Biochemist: The target is the tRNA methyltransferase TsaA, or possibly one domain of it: MSKFNFIGMVRSKFKEPIDPKEMRKEESTIVINPKYVEGLDGIAENDYLQILFYFHLSEGYELKGARSYGKPRGVFASRSSRRPSPIGVTTVELLERRDNELVVKGLDAIDGTPILDIKPYTAIMDDAQKNIEEELKKNPKTT

The starting design is a nanobody: EVQLVESGGGLVQAGGSLRLSCVASGITLEDDMNAWYRQPPGNERDWVATIEDGLTTEADSVKGRFTVSRDNAKNTLYLQMNSLEPEDTATYYCWDVNNRIWGQGTLVTVSS

Predicted complex (target, then binder):
């Protein structure tokens, strides 16, 4: 099996994980390895991006465990970093592109976090509830 | 069978320099993202610097003073530390990102 090809790194003012809600209020910079910079062509046409990143410092995993809510949950019903494949995914607002750097808002990854991949956010592919609502508008079945 | 072994730590005066080495066996560093972390006494591990195929990135606290590099022929990661400050006192660890392997650490003590 091939290992991951990391495309870049996070630069953030946060050196340690804190409440993700607080982290997402701040800007982060995604620094893309210059060898991949042509892959950023056209990216500024997107208001929002999905950022896939690696919880590279997470140790081990728990398939089920007590959470802050006190109720046990399976790890795949959560966004816990302690999972078999420690991959994070967060939708962020793209604020600016500076050559191989992307300034984003809403990222909950700490300084030095490796970036696996970036995808554009589209409501058609990424917001199932919105897609369902749009289908109901096009094909109203209530009378 | 996979090992990272750090060396080059020691006692140094503020303003001085040290070069840390991390020799890998059982893996090839060139194929991966490699990093240096440090753990100050009584504190959490902090990211210091990362290298991946032509990209180096350093934490703001060490930028301009520390340089990460790699000698692929020797399968060795380096950290050149200049203008050392007492706040740089820590155990320094080598980290291979894909294999999730830490070295044993090498202690750096910077005296005032």
């Amino acid at each position: 099996m091939s290992k991951f090809n990391f495309i870049g790194m996070v630069r953030s003012k946060f050196k340690e994980p804190i409440d993700p809600k607080e982290m997402r209020k701040e800007e982060s910079t995604i620094v893309i390895n210059p060898k991949y910079v042509e892959g950023l062509d056209g990216i500024a046409e997107n208001d929002y991006l999905q950022i896939l990143f690696y919880f590279h410092l997470s140790e081990g995993y728990e398939l089920k465990g007590a959470r802050s809510y006190g109720k046990p949950r399976g790890v795949f019903a959560s966004r816990s970093s302690r999972r078999p494949s420690p991959i994070g995914v967060t939708t962020v607002e793209l604020l600016e592109r500076r050559d191989n750097e992307l300034v984003v808002k809403g990222l909950d990854a700490i300084d030095g976090t490796p970036i696996l991949d970036i995808k554009p956010y589209t409501a058609i592919m990424d917001d199932a509830q919105k897609n369902i609502e749009e289908e109901l508008k096009k094909n109203p079945k209530t009378t | 069978e996979v090992q990272l072994v750090e060396s080059g730590g020691g006692l140094v005066q503020a303003g001085g320099s040290l070069r840390l080495s991390c020799v890998a066996s059982g893996i090839t560093l060139e194929d991966d993202m490699n990093a240096w972390y440090r753990q100050p006494p009584g504190n959490e591990r902090d990211w210091v610097a990362t290298i991946e195929d032509g990209l180096t990135t350093e934490a703001d606290s060490v930028k301009g003073r520390f340089t990460v590099s790699r000698d692929n022929a020797k399968n060795t990661l380096y950290l050149q530390m200049n203008s050392l400050e007492p706040e740089d006192t820590a155990t320094y660890y080598c980290w291979d990102v894909n294999n999730r392997i830490w070295g044993q650490g090498t202690l750096v003590t910077v005296s005032s």

How does it sit?

Structural biologist: These structures and binding effects are computed, not measured, and may be mistaken. Numbering runs sequentially along each chain, without an antibody scheme. The binder's CDR2 lies along the target's Met9, Arg11 and Asn33 to Lys35, while CDR3 meets the target's Lys3, Phe4, Phe6 and Tyr54 to Ser58. The framework contributes too: its Trp47 packs on the target's Met9, and its Tyr37 and Trp102 on the target's Leu57.

Biochemist: In the first round, where does Thr50→Ile land relative to the starting design?

Structural biologist: Far below it, by prediction. The binder's Thr50, in CDR2, packs on the target's Met9, but with isoleucine no reliable pose emerges. A greasier neighbour might seem to suit methionine, so perhaps space is tight or the hydroxyl matters. The starting sequence remains our working design.

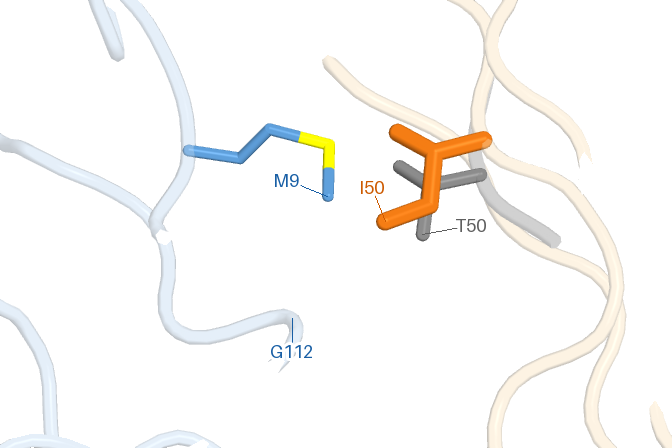
Thr50→Ile beside the target's Met9 and Gly112, with the old side chain gray, the new one orange and target residues blue. Dashes in these pictures mark polar contacts in a single prediction; the text follows the consensus of the predictions, so the two can differ.

Biochemist: Does Asp53→Lys/Arg100→Leu damage binding?

Structural biologist: It does; predicted binding suffers badly, and the binder finds no convincing placement. Its Asp53, in CDR2, forms a salt bridge with the target's Lys35, and its Arg100, in CDR3, hydrogen-bonds to the target's Tyr54 and nearby backbone. Lysine could bring repulsion, and leucine's side chain cannot hydrogen-bond, but we can't apportion the blame. Neither is kept.

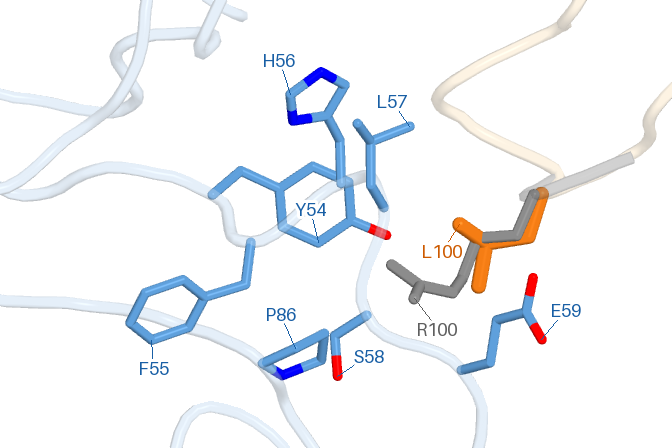
Arg100→Leu, laid onto the earlier design's pose, near the target's Tyr54 to Glu59 and Pro86.

Biochemist: How would you characterise Arg100→Asn alone?

Structural biologist: Neutral: predicted binding is essentially unaltered. The shorter asparagine keeps the hydrogen bond to the target's Tyr54 while losing those to the backbone of its Phe55 and Ser58. A polar group may be enough here, without arginine's reach or charge. With no gain, Arg100 stays.

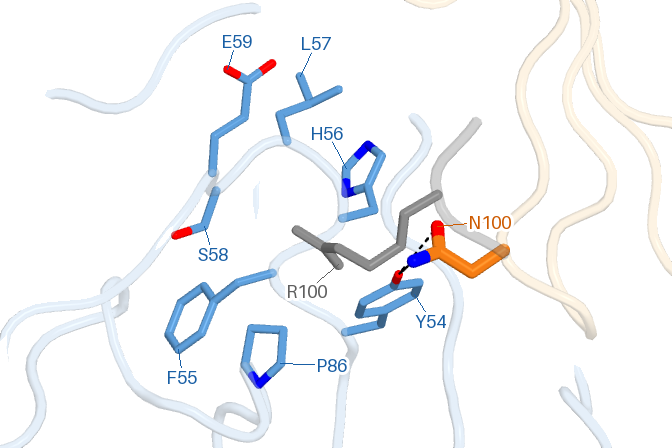
Arg100→Asn with the target's Tyr54 to Glu59 and Pro86.

Biochemist: Where does Leu55→Trp land against the working design?

Structural biologist: Above it in the predictions. The binder's Leu55, in CDR2, touches only the target's Asn33 and Pro34. Tryptophan keeps those and extends over Gly8, Met9, Val31 and Ile32. Its broad ring probably suits this strand surface, where glycine's lack of a side chain leaves room. Trp55 joins the working design.

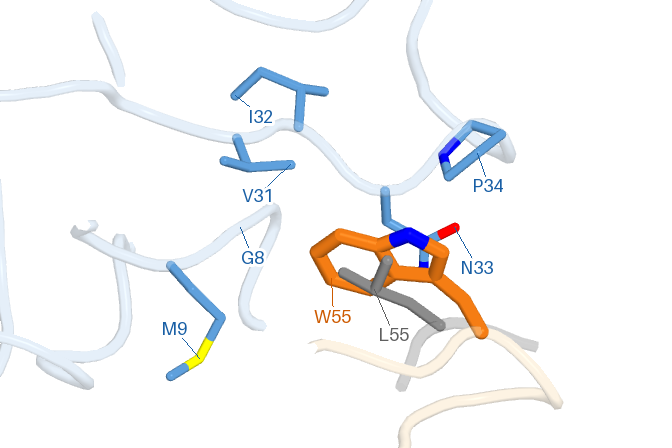
Leu55→Trp with the target's Gly8, Met9 and Val31 to Pro34.

Biochemist: Does Met33→Leu harm binding?

Structural biologist: It does; modelled binding is weaker. The binder's Met33, in CDR1, now packs on the target's Phe6, Met9 and Pro114, whereas leucine misses Met9. Both are hydrophobic, so methionine's longer, flexible chain likely spans this patch better. Met33 stays.

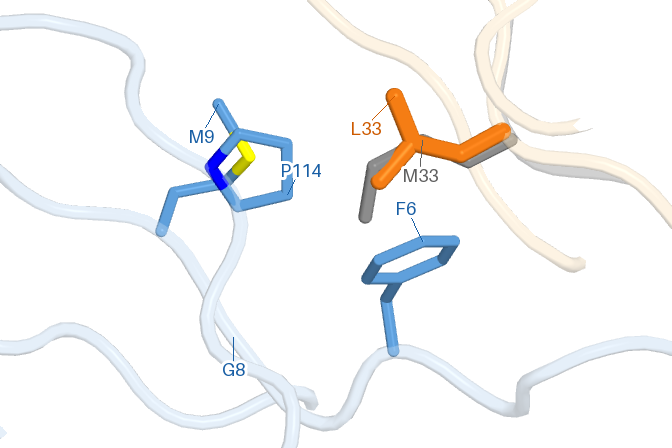
Met33→Leu among the target's Phe6, Gly8, Met9 and Pro114.

Biochemist: What is the effect of Trp55→Ile?

Structural biologist: Strongly unfavourable: predicted binding falls a long way. Tryptophan's spread from the target's Gly8 to Pro34 gives way to a complex with no dependable pose. Lost area alone seems insufficient, since the equally small leucine holds a pose; isoleucine's branching near the backbone may also fit poorly. We keep Trp55.

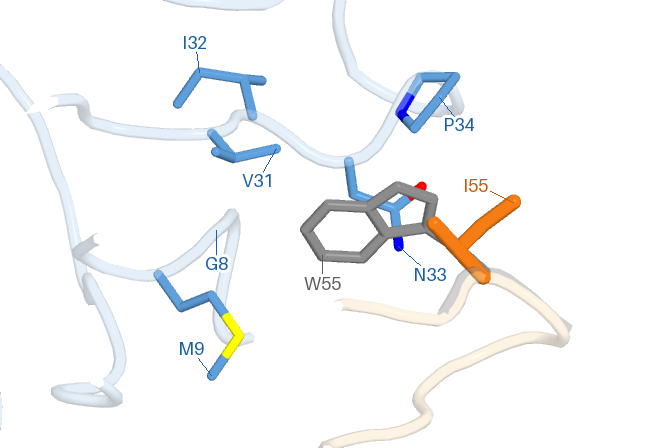
Trp55→Ile beside the target's Gly8, Met9 and Val31 to Pro34.

Biochemist: Where does Asp53→Gly come out?

Structural biologist: On par with the working design, as computed. The salt bridge to the target's Lys35 disappears, and glycine makes no lasting contact. That bridge apparently adds little, perhaps because water competes for both charges. Asp53 is retained.

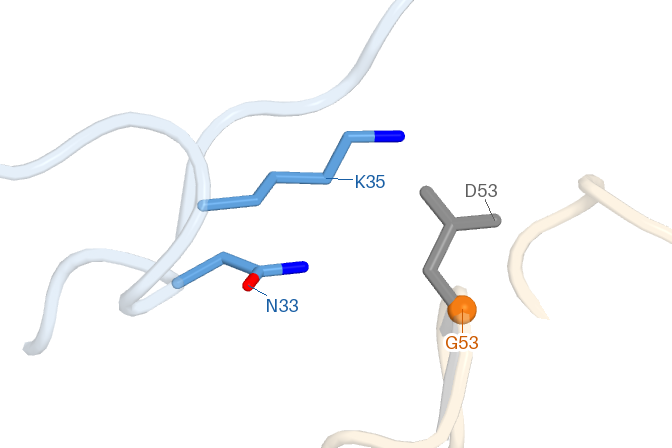
Asp53→Gly near the target's Asn33 and Lys35.

Biochemist: Does Asn98→Leu damage binding?

Structural biologist: It does; binding is predicted to suffer. The binder's Asn98, in CDR3, packs on the target's Lys3 and Phe6 and hydrogen-bonds to its Phe4 backbone. Leucine keeps only Phe6 of these, gaining a backbone hydrogen bond to the target's Tyr54, while the binder's Arg100 loses its bond to that tyrosine. The rearrangement may be a poor trade in this design, so Asn98 stays.

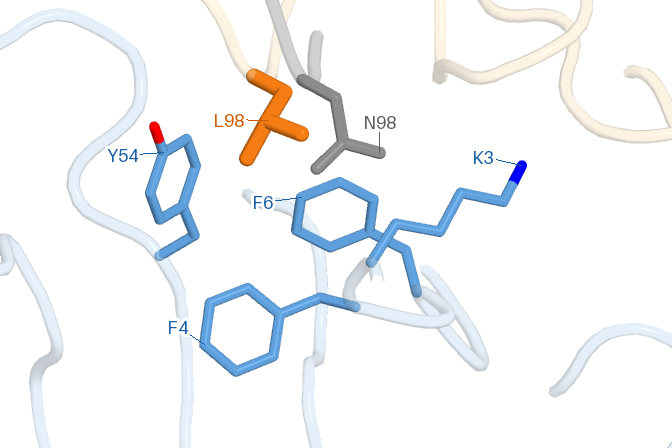
Asn98→Leu with the target's Lys3, Phe4, Phe6 and Tyr54.

Biochemist: Characterise Asn98→Ser/Arg100→Phe for me.

Structural biologist: Unfavourable: computed binding drops. Serine only grazes the target residues that asparagine engages. Phenylalanine packs on the target's Phe4, Phe6 and Tyr54 but gives up arginine's hydrogen bonds, and the binder's Met33 slips off the target's Met9 and Pro114. Either mutation could be responsible, and both are dropped.

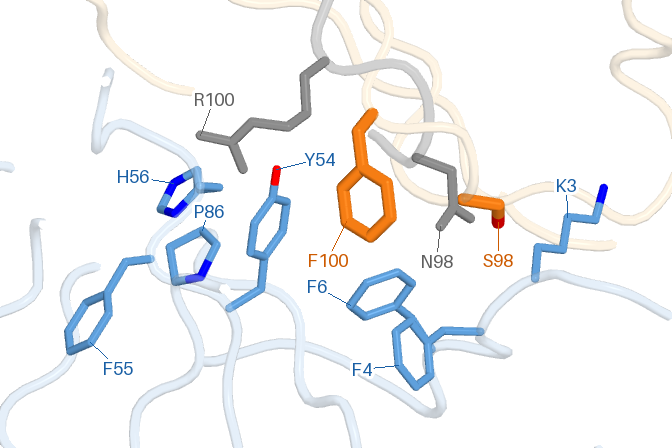
Asn98→Ser/Arg100→Phe with the target's Lys3, Phe4, Phe6, Tyr54 to His56 and Pro86.

Biochemist: Where does Trp55→Met land?

Structural biologist: Below the working design, by prediction. Methionine reaches only the target's Asn33 and Pro34, as leucine does, uncovering Gly8, Met9, Val31 and Ile32. Hydrophobicity alone seems unable to replace the wide, flat ring. Trp55 remains.

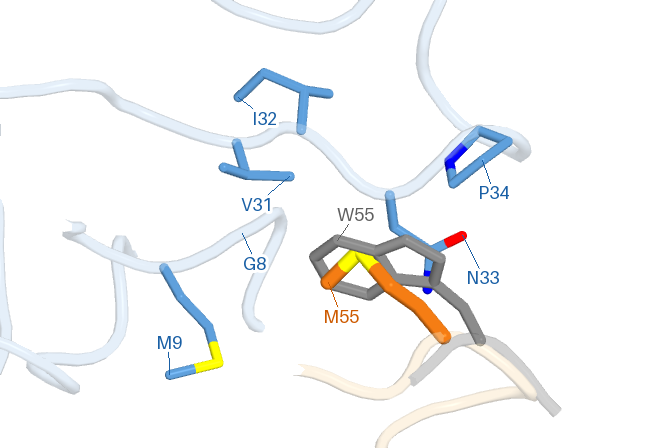
Trp55→Met against the target's Gly8, Met9 and Val31 to Pro34.

Biochemist: Does Glu52→Ser hurt binding?

Structural biologist: It doesn't; predicted binding is stable. The binder's Glu52, in CDR2, hydrogen-bonds to the target's Asn33, which the shorter serine scarcely reaches. That bond looks dispensable, but serine offers no advantage, so Glu52 stays.

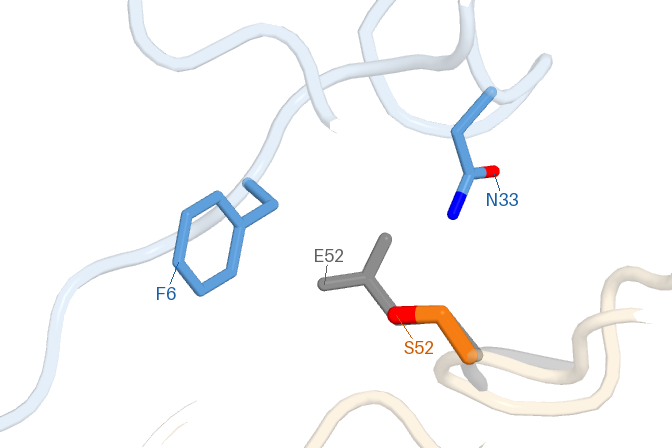
Glu52→Ser near the target's Phe6 and Asn33.

Biochemist: What effect does Arg100→Tyr have?

Structural biologist: An unfavourable one: modelled binding weakens. Tyrosine still packs on the target's Tyr54 and bonds to its Ser58 backbone, but loses the hydrogen bond to Tyr54 that both arginine and asparagine make. The binder's Met33 also leaves the target's Met9. A rigid ring may sit awkwardly here, and we keep Arg100.

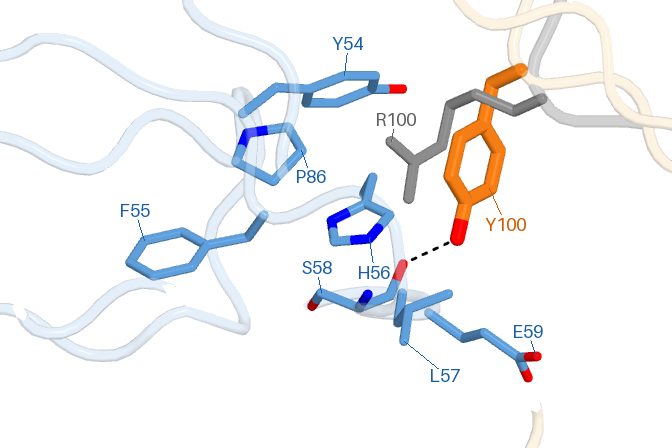
Arg100→Tyr alongside the target's Tyr54 to Glu59 and Pro86.

Biochemist: Where does Trp95→Tyr/Asn98→Trp stand against the working design?

Structural biologist: Level with it in the predictions. The binder's Trp95, in CDR3, packs on the target's His56; tyrosine adds Leu57 and a hydrogen bond to the His56 backbone. Trp98 spreads across the target's Lys3, Phe4, Phe6, Tyr54 and Leu116, though the binder's Arg100 loses its Tyr54 bond. Gains and losses may cancel, and neither mutation is adopted.

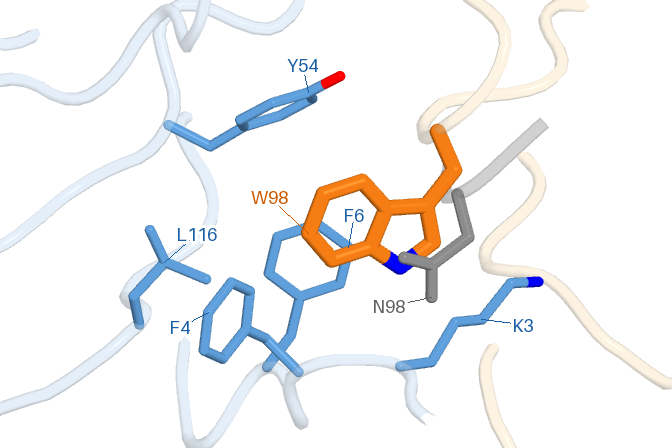
Asn98→Trp with the target's Lys3, Phe4, Phe6, Tyr54 and Leu116.

Biochemist: Does Trp95→Phe damage binding?

Structural biologist: It doesn't; predicted binding improves. Phenylalanine keeps the contact with the target's His56 and adds its Leu57, so the smaller ring may settle better against this loop. The binder's Asn98 also shifts, exchanging the target's Lys3 and Phe4 for a backbone hydrogen bond to Tyr54. Phe95 joins Trp55 in the working design.

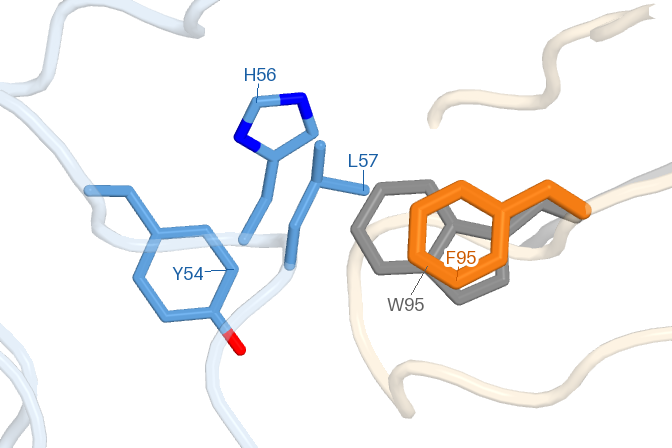
Trp95→Phe beside the target's Tyr54, His56 and Leu57.

Biochemist: How would you characterise Phe95→Asp/Asn98→Gly?

Structural biologist: Neutral: computed binding hardly moves. Aspartate abandons the target's His56 and Leu57, and glycine just brushes its Phe6 and Tyr54. Elsewhere, the binder's Arg45 gains a salt bridge to the target's Glu59, and a like-charge approach between binder Glu44 and target Glu16 disappears. Those changes might compensate, so the ring at 95 isn't indispensable. The working design is unchanged.

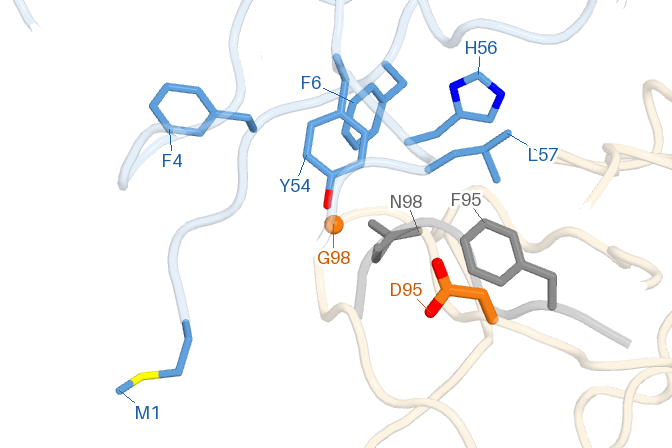
Phe95→Asp/Asn98→Gly with the target's Met1, Phe4, Phe6, Tyr54, His56 and Leu57.

Biochemist: Where does Glu52→Phe land?

Structural biologist: On par, by prediction. Glutamate now makes only glancing contact with the target's Phe6 and Asn33, while phenylalanine packs on both, plus Ile7 and Gly8. However, the binder's Trp55 loses the target's Gly8 and Met9, suggesting that the rings compete for one surface. Glu52 stays.

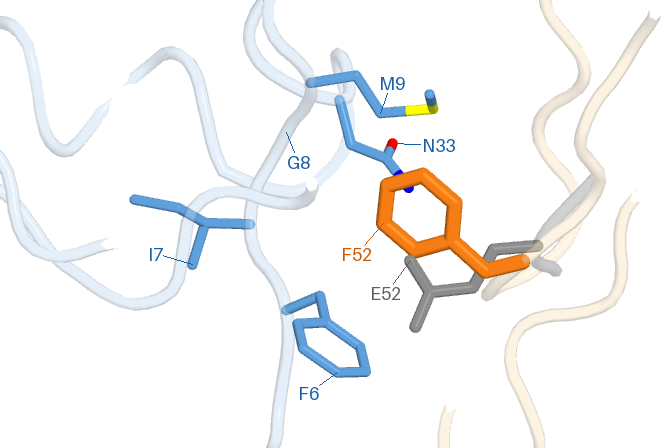
Glu52→Phe with the target's Phe6 to Met9 and Asn33.

Biochemist: Does Asn98→Phe impair binding?

Structural biologist: It doesn't; modelled binding holds steady. Phenylalanine preserves the backbone hydrogen bond to the target's Tyr54 and adds packing on its Lys3 and Phe6, but the binder's Val97 loses Tyr54. The ring seems to be accommodated without net benefit, and is not kept.

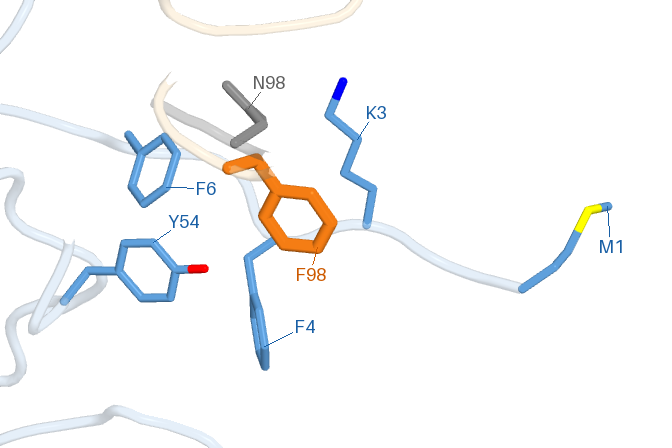
Asn98→Phe near the target's Met1, Lys3, Phe4, Phe6 and Tyr54.

Biochemist: What is the effect of Thr57→Val/Asn98→His?

Structural biologist: Favourable: predicted binding improves. In CDR2, threonine skims the target's Met9, and the similarly shaped but nonpolar valine skims Met9 and Arg11. Histidine trades the backbone bond to the target's Tyr54 for packing on its Lys3 and Phe6. Phe98 reaches those too without a gain, so the contacts don't fully explain this, and neither mutation can take sole credit. Both are carried forward.

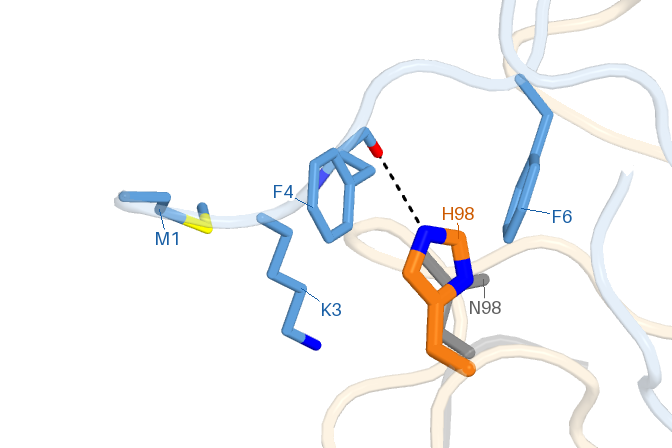
Asn98→His with the target's Met1, Lys3, Phe4 and Phe6.

Biochemist: Which design is best overall?

Structural biologist: The one carrying Leu55→Trp/Thr57→Val/Trp95→Phe/Asn98→His: EVQLVESGGGLVQAGGSLRLSCVASGITLEDDMNAWYRQPPGNERDWVATIEDGWTVEADSVKGRFTVSRDNAKNTLYLQMNSLEPEDTATYYCFDVHNRIWGQGTLVTVSS

It is predicted to bind far better than the starting design, though confidence in its modelled interface is only moderate.

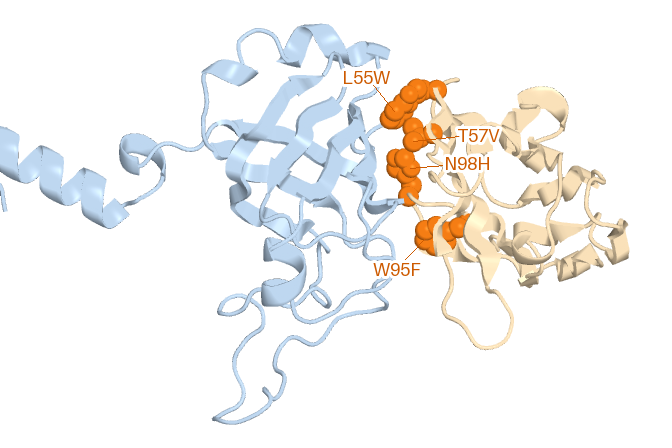
The whole final complex, with the target pale blue, the binder pale orange and side chains that differ from the start as orange spheres.

Biochemist: So what does this target want from a binder?

Structural biologist: The predictions favour well-fitted packing around the target's Met9. The clearest preference is tryptophan at binder position 55, covering the target's Gly8, Met9 and Val31 to Pro34. Beside it, they favour methionine at 33, bridging the target's Phe6, Met9 and Pro114, and threonine at 50. The framework's Trp47, Tyr37 and Trp102 also line the interface, but are untested.

In CDR3, they favour phenylalanine over tryptophan at 95, against the target's His56 and Leu57, and a polar arginine or asparagine at 100, near its Tyr54. Histidine at 98 is supported only together with valine at 57. Binder positions 52 and 53 look fairly tolerant, and extra contacts alone guarantee nothing.

The predictions argue against isoleucine at 50, aliphatic side chains at 55, leucine at 33 or 98, and tyrosine at 100. They also disfavour Lys53 paired with Leu100, and Ser98 paired with Phe100.